# Designing an antibody Fv against a DUF3303 protein

The target is a DUF3303 domain-containing protein from Saprospirales.

Target sequence: MPTYLIIEHFRAGKVRELYRRFDERGRMLPPGLHYLDSWINESVTTCYQLMESDSREALEEWMDHWKDLVDFEVVPVISSARAREKALGGAAKK

Starting Fv, numbered sequentially along each chain: VH: QVQLQESGAEVMKPGASVKISCKATGYTFTKYYIEWVKQRPGHGLEWIGEIDPDKGKTYYNEKFKGKATFTADTSSNTAYMQLSSLTSEDSAVYYCARFYNRDTYWGQGTTLTVSS VL: DIELTQSPATLSVTPGDSVSLSCRASQSVLLELHWYQQKSHESPRLLIKYANERESGIPSRFSGSGSGTDFTLSINSVETEDFGMYFCQQLLENPLTFGGGTKLEIK

A model of the two together, with the target as the first chain:
Amino acid sequence: MPTYLIIEHFRAGKVRELYRRFDERGRMLPPGLHYLDSWINESVTTCYQLMESDSREALEEWMDHWKDLVDFEVVPVISSARAREKALGGAAKK
Amino acid sequence: QVQLQESGAEVMKPGASVKISCKATGYTFTKYYIEWVKQRPGHGLEWIGEIDPDKGKTYYNEKFKGKATFTADTSSNTAYMQLSSLTSEDSAVYYCARFYNRDTYWGQGTTLTVSS
Amino acid sequence: DIELTQSPATLSVTPGDSVSLSCRASQSVLLELHWYQQKSHESPRLLIKYANERESGIPSRFSGSGSGTDFTLSINSVETEDFGMYFCQQLLENPLTFGGGTKLEIK
């Protein structure tokens, strides 16, 4: 299942509203989209969220619930172990 | 380079309407909200509201509902603010701006003078 | 609405003095507060973002501190180009609001 690092840039004046919506409705995840973990910078302006999705459509459906409050960057990612394997061209021994 | 270029100074009579433009260059216009701010001598800065240029959705400070109307034209990357039923209280410098958590940009300001 | 109260309204100083400008919020804004400088006939210039982060290109004599409701802009050894208006802005909640400003002027 593809993994994405979602970088959420909170829009000016929307931080309090974002957390009110979260408290009322949760993350609003559609089927096939899975939340793994997230971290907020100390000034509460940016969230770094790790997610898995069966499809890009599920991810975009989820982002539509939040686009009025958040500007998104979507970064497809792989594990460090997988990155090592790709970089070495399979030359590394098991 | 991000730039917000506003239209020129306006002199208007009470009761008229005026439309101020804000042309955005150097970035993807539909990605960021455009903010509008009023500044009168001795009154500081007042946020009028904002527009999401992608969907045309507008948000107004309650103080300016009925006074200000925002639009955006994505074909020209230009945001507009119309002020209606002008009075002397509307005489001010009006800024467009882009307030974002990483970057802030201001237009050069548009001076509006309302006099009889 | 979150009200921002700046003090003093006017601060008269000699170049070389060190000064502190206050901005107080009617409720906590966390670190969501910016400081601007505005000179006559110019747009506001961002000095400090998020209470204490100096914007690129801003001289190190400018610094910001505080969180929650009580914020300070400090200028160590004021220079002649520093005279003008200073505003704070909160970005936590709409409507976005600004302080009334502090005028920094030559004594």
């Amino acid at each position: 299942m593809p993994t994405y690092l979602i970088i959420e840039h909170f829009r000016a004046g929307k931080v309090r509203e974002l957390y009110r919506r979260f408290d009322e409705r949760g993350r609003m995840l559609p089927p096939g989209l899975h939340y793994l973990d997230s971290w907020i910078n100390e000034s509460v302006t940016t969230c770094y969220q790790l997610m898995e999705s069966d499809s890009r459509e599920a991810l975009e459906e989820w982002m539509d619930h939040w686009k009025d409050l958040v500007d998104f960057e979507v970064v497809p990612v792989i594990s460090s172990a997988r990155a090592r394997e790709k970089a070495l061209g399979g030359a590394a021994k098991k | 380079q991000v730039q917000l270029q506003e239209s020129g100074a306006e002199v208007m009579k009470p009761g008229a309407s005026v439309k101020i433009s804000c042309k955005a260059t150097g970035y993807t216009f539909t990605k960021y909200y455009i903010e509008w701010v009023k500044q009168r001598p001795g009154h500081g800065l007042e946020w009028i509201g904002e527009i999401d240029p992608d969907k045309g959705k507008t948000y107004y400070n309650e103080k300016f509902k009925g006074k200000a109307t925002f639009t955006a034209d994505t074909s020209s990357n230009t945001a507009y603010m119309q002020l209606s039923s002008l009075t002397s209280e509307d005489s001010a410098v009006y800024y467009c701006a882009r307030f974002y958590n990483r970057d802030t940009y201001w237009g050069q300001g548009t001076t509006l003078t309302v006099s009889s | 609405d979150i009200e921002l109260t700046q003090s003093p309204a006017t601060l008269s100083v000699t170049p070389g003095d060190s000064v502190s400008l206050s901005c107080r919020a009617s409720q906590s804004v966390l670190l969501e507060l910016h400081w601007y400088q505005q000179k006559s006939h110019e747009s506001p210039r961002l000095l400090i973002k998020y209470a204490n982060e100096r914007e690129s290109g801003i001289p190190s004599r400018f610094s910001g501190s505080g969180s929650g409701t009580d914020f300070t802009l400090s200028i160590n050894s004021v220079e002649t180009e520093d005279f003008g208006m200073y505003f704070c802005q909160q970005l936590l909640e709409n409507p976005l609001t600004f302080g009334g400003g502090t005028k920094l002027e030559i004594k």

All structures and binding effects here are computed predictions, not measurements.

## 1. What do VL Q27V, E93Y and L96N do?

Together they bring a large predicted loss. In the starting design, VL Gln27 hydrogen-bonds to the target's Arg16, Glu93 forms salt bridges with its Arg16 and Arg20, and Leu96 packs against its Ala12. The mutant cannot be placed reliably, so its contacts are unknown. Removing the polar partners of those arginines is a plausible cause.

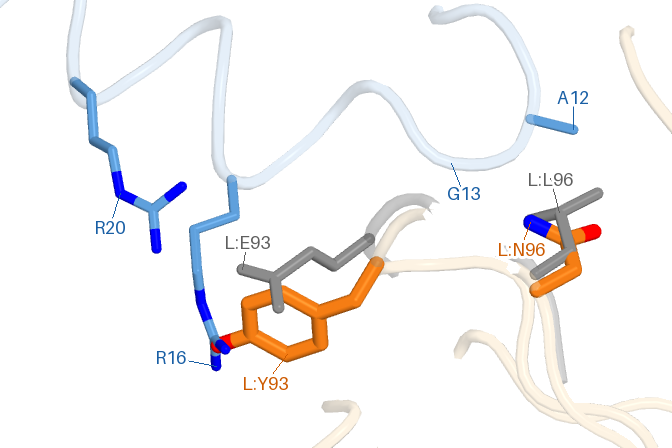
VL E93Y and L96N, overlaid on the earlier pose near target Ala12, Arg16 and Arg20, with old side chains gray, new ones orange and target residues blue. Here and below, any dashes link polar atoms that lie close in one sampled model; some don't hold up in repeat predictions, and the text doesn't count them.

## 2. How does VH Y33Q fare with VL L30M and E93H?

The modelled interaction gets much weaker, again with no trustworthy pose. VH Tyr33 normally lies against the target's Arg11 and hydrogen-bonds to its Asp68 backbone, while VL Leu30 only grazes target Val44. Giving up both the tyrosine ring and the charge of VL Glu93 may explain the result.

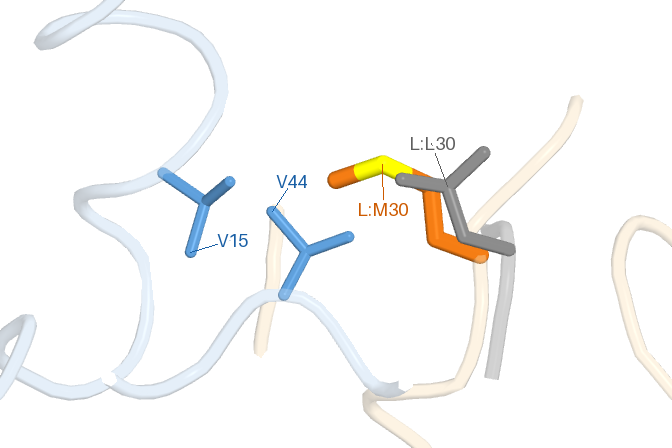
VL L30M, overlaid on the earlier pose beside target Val15 and Val44.

## 3. What happens with VL L31M, E32L and N94L?

This mutant is a better predicted binder and becomes the incumbent. In CDR-L1, Met31 packs against the target's Ser43 as leucine did, and Leu32 settles against target Val15, which glutamate merely brushed. In CDR-L3, Leu94 keeps asparagine's packing and backbone hydrogen bond with target Gly13.

Replacing a charge beside a valine with a nonpolar side chain makes chemical sense, although no substitution can take the credit alone.

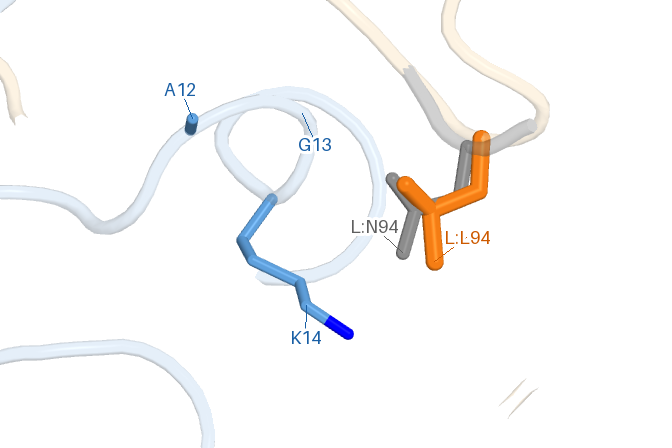
VL N94L beside target Ala12, Gly13 and Lys14.

## 4. What about VH Y33V with VL L32Q and L91Y?

The combination is predicted to impair binding severely. VH Val33 still touches the target's Arg11 but has no hydroxyl to offer its Asp68 backbone. VL Gln32 exchanges packing on target Val15 for hydrogen bonds to the Ser43 and Val44 backbone, while VL Tyr91 preserves leucine's contacts.

VH Lys31 and Tyr100 also lose interactions with target Asp71. New salt bridges form elsewhere, but apparently do not compensate.

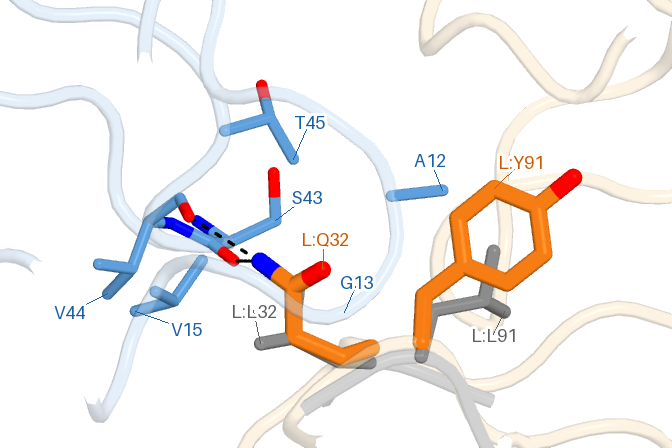
VL L32Q and L91Y among target Ala12, Gly13, Val15, Ser43 and Val44.

## 5. Where do VH Y33R, VH Y100H and VL M31W lead?

They lead to a much poorer predicted binder, with no dependable pose. In the incumbent, VH Tyr100 packs against the target's His9 and Asp71 and hydrogen-bonds to the latter. Arginine at VH 33 could repel target Arg11, and tryptophan at VL 31 could crowd target Ser43, but both ideas are conjecture.

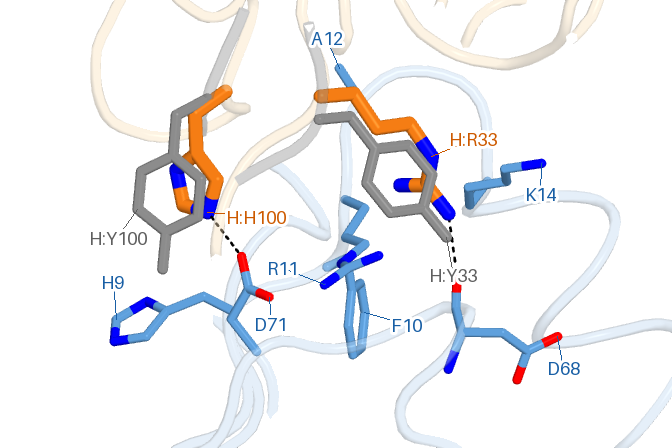
VH Y33R and Y100H near target His9, Arg11, Asp68 and Asp71.

## 6. What does VH Y100S do on its own?

It yields a predicted gain, and the mutant is the new incumbent. Serine gives up tyrosine's contacts with the target's His9 and Asp71 and makes no lasting ones itself. However, its CDR-H3 neighbour Arg102 now forms a salt bridge with Asp71. The smaller side chain may let arginine reach the acid, so a residue with good contacts can still be worth replacing.

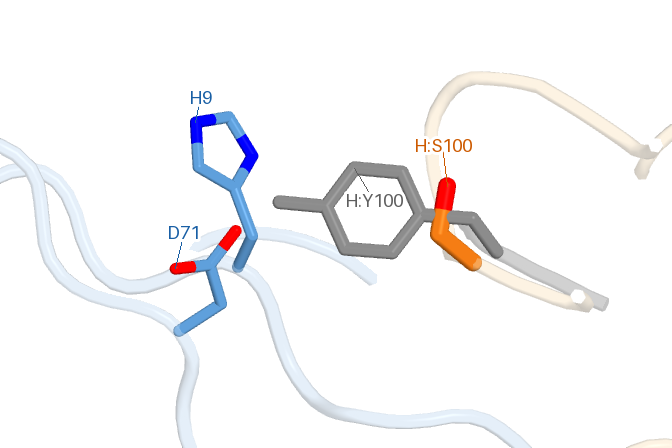
VH Y100S beside target His9 and Asp71.

## 7. What is the effect of VH F99W?

The modelled interaction gets weaker. VH Phe99 only skims the target's Ala12, and tryptophan finds no stable contact. VL Leu96 replaces Leu91 against that alanine, and VL Leu92 loses its backbone hydrogen bonds to target Val15 and Arg16. The larger ring may be nudging CDR-L3 out of position.

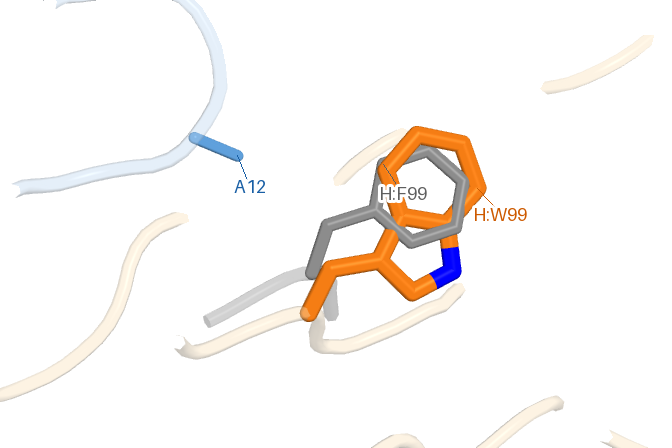
VH F99W near target Ala12.

## 8. How does VH R102T compare?

It ranks far lower in predicted binding. VH Arg102 packs against the target's His9 and pairs with its Asp71, whereas threonine hardly reaches the histidine. A short, neutral side chain seems a poor fit for this acidic patch.

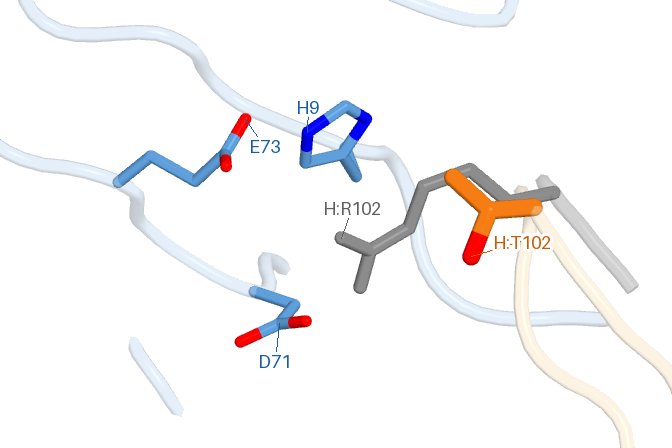
VH R102T near target His9, Asp71 and Glu73.

## 9. What follows from VH N101H?

Predicted binding is about the same, and the incumbent stays. VH Asn101 hydrogen-bonds to the target's His9, Thr46 and Thr45 backbone, while histidine retains only the packing on His9. VH Arg102 also loses its contacts with His9 and Asp71.

The contacts do not explain why this costs so little, and they caution against treating arginine's salt bridge as indispensable.

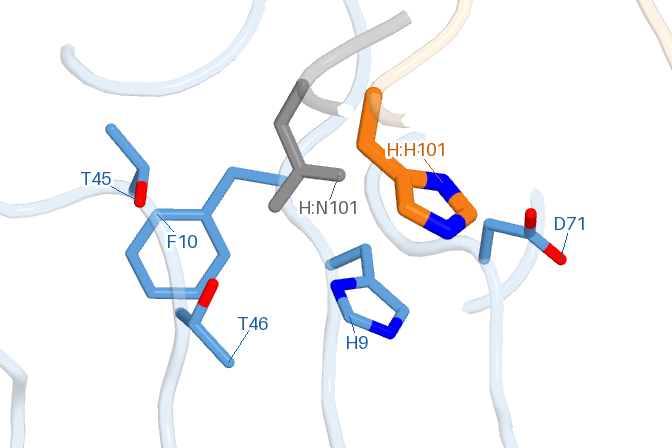
VH N101H among target His9, Thr45, Thr46 and Asp71.

## 10. What does VH R102D change?

It produces a large predicted loss. Arginine's packing on the target's His9 and salt bridge with its Asp71 disappear, and aspartate makes no steady contact. Repulsion from target Asp71 and Glu73 may contribute, but neutral threonine also fared badly, so losing arginine may be enough.

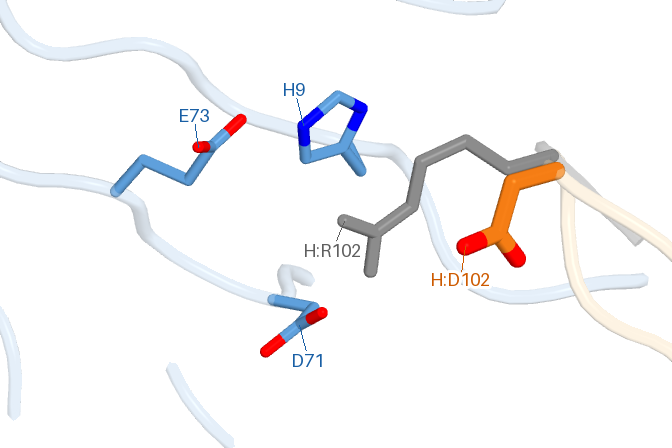
VH R102D near target His9, Asp71 and Glu73.

## 11. And VH N101P and R102D with VL M31L?

This mutant is a poorer predicted binder. VH Pro101 packs against the target's His9 but lacks asparagine's hydrogen bonds, and VH Asp102 again finds no partner. VL Leu31 meets target Ser43 as methionine does. The drop is milder than with R102D alone, for reasons the contacts leave unclear.

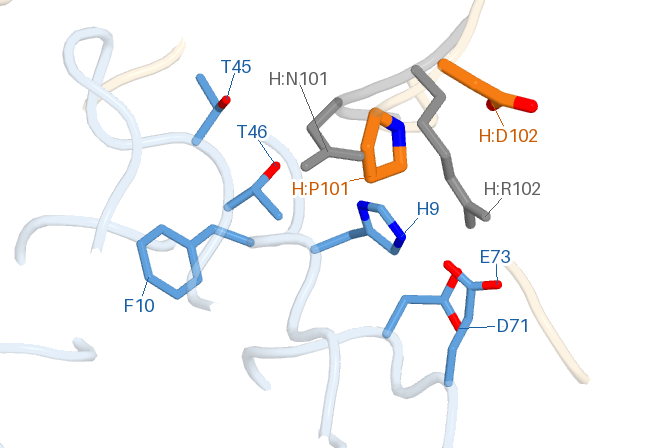
VH N101P and R102D near target His9, Thr45, Thr46 and Asp71.

## 12. How does the interface respond to VL L94F?

The modelled interaction gets much weaker. Phenylalanine packs against the target's Gly13 and Lys14 as leucine does, but the backbone hydrogen bond to Gly13 is gone. So are those from VL Leu92 to target Val15 and Arg16. The ring probably keeps the backbones from pairing closely, which both asparagine and leucine allow.

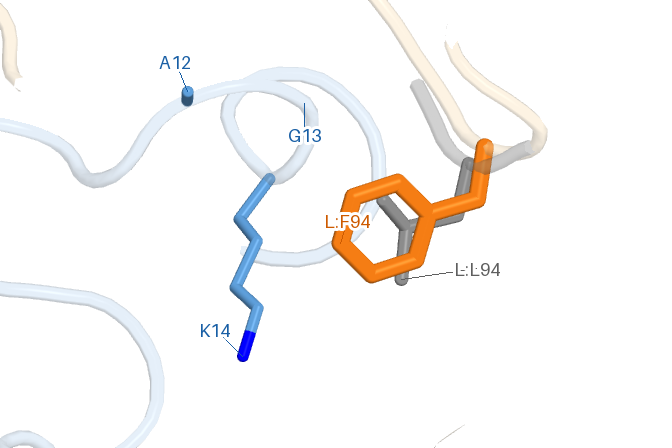
VL L94F beside target Ala12, Gly13 and Lys14.

## 13. What if VL L94F comes with VH Y33P and F99Y?

The trio is predicted to impair binding. VL Phe94 again lacks the bond to target Gly13. VH Pro33 loses tyrosine's hydrogen bond to the target's Asp68 and scarcely meets its Arg11 and Lys14.

VH Tyr99 does pack against target Ala12, and VH Tyr32 gains a hydrogen bond to target Asp71. These may help explain why the loss is smaller than with L94F alone.

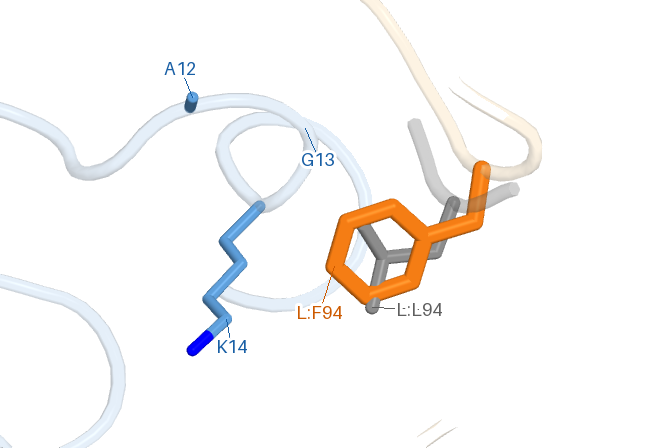
VL L94F in this mutant, with target Ala12, Gly13 and Lys14.

## 14. What comes of VH N101M and R102K with VL L30T?

The result is a predicted loss. VH Met101 trades asparagine's hydrogen bonds for packing on the target's Phe10 and Thr45. VH Lys102 keeps the positive charge, yet leaves target His9 and Asp71 and only brushes Glu73. VL Thr30 gives up leucine's packing on target Val44. Charge alone may not replace arginine, though the other substitutions blur the comparison.

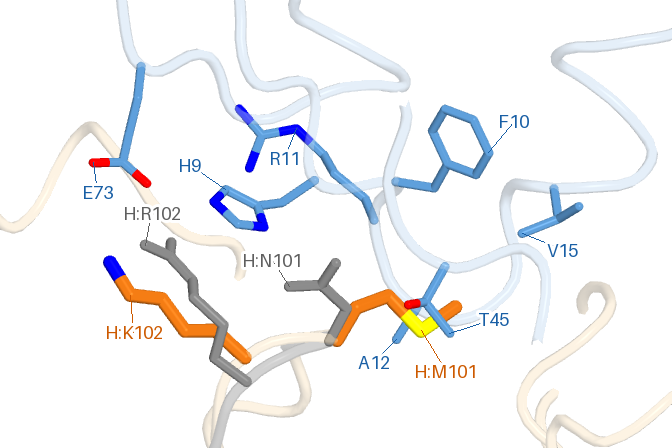
VH N101M and R102K near target His9, Phe10, Thr45 and Glu73.

## 15. How do VL M31E, L32V and E93S perform?

They rank lower in predicted binding. VL Glu31 makes only glancing contact with the target's Glu42 and Ser43, and Val32 no longer packs against its Val15. Ser93 gives up the salt bridge to target Arg16, which also loses its backbone bond to VL Leu92. Each substitution loosens a contact, so the cost may be shared.

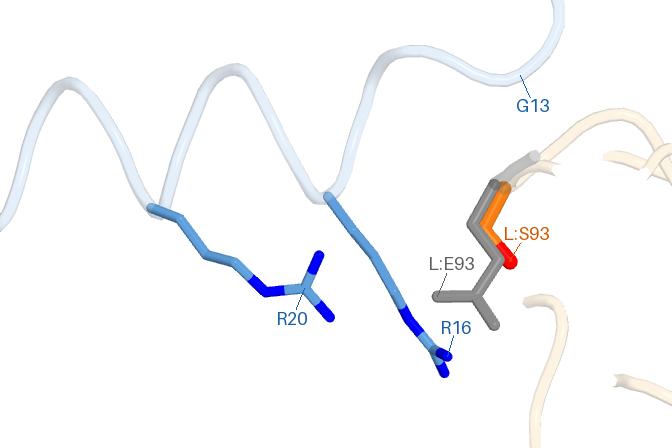
VL E93S near target Gly13, Arg16 and Arg20.

## 16. What difference does VH E50M make?

It is predicted to impair binding. VH Glu50, in CDR-H2, forms a salt bridge with the target's Lys14, which methionine barely reaches. VH Tyr59 gains packing against the lysine, but that seems a poor substitute for an opposite charge.

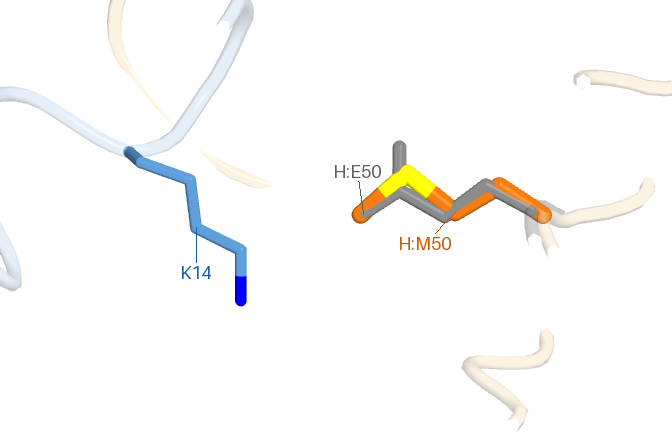
VH E50M beside target Lys14.

## What does this target want from a binder?

The best design is the sixth mutant, carrying VH Y100S and VL L31M, E32L and N94L. It ranks far above the start in predicted binding, with a confidently modelled interface.

Final sequence: VH: QVQLQESGAEVMKPGASVKISCKATGYTFTKYYIEWVKQRPGHGLEWIGEIDPDKGKTYYNEKFKGKATFTADTSSNTAYMQLSSLTSEDSAVYYCARFSNRDTYWGQGTTLTVSS VL: DIELTQSPATLSVTPGDSVSLSCRASQSVLMLLHWYQQKSHESPRLLIKYANERESGIPSRFSGSGSGTDFTLSINSVETEDFGMYFCQQLLELPLTFGGGTKLEIK

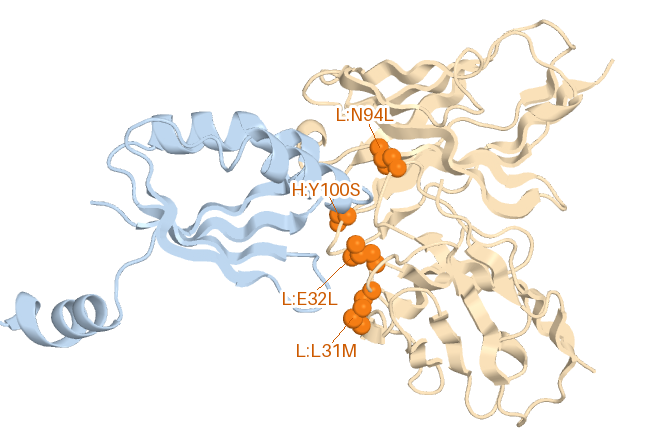
The final complex, with the target pale blue, the binder pale orange and side chains that differ from the start as orange spheres.

The predictions favor close backbone pairing between VL residues 91, 92 and 94 and the target's Gly13, Val15 and Arg16. Leucine suits VL 94, while phenylalanine there or tryptophan at VH 99 appears to disturb the pairing.

They also favor complementary charges: glutamate at VH 50 for target Lys14, and arginine at VH 102 beside target His9 and Asp71, with a small serine at VH 100. Threonine and aspartate at VH 102 are best avoided, whereas VH 101 accepts asparagine or histidine.

With less certainty, because these positions changed only in combinations, they favor tyrosine at VH 33 against target Arg11, glutamate at VL 93 for target Arg16, and nonpolar side chains at VL 30 to 32, particularly leucine against target Val15.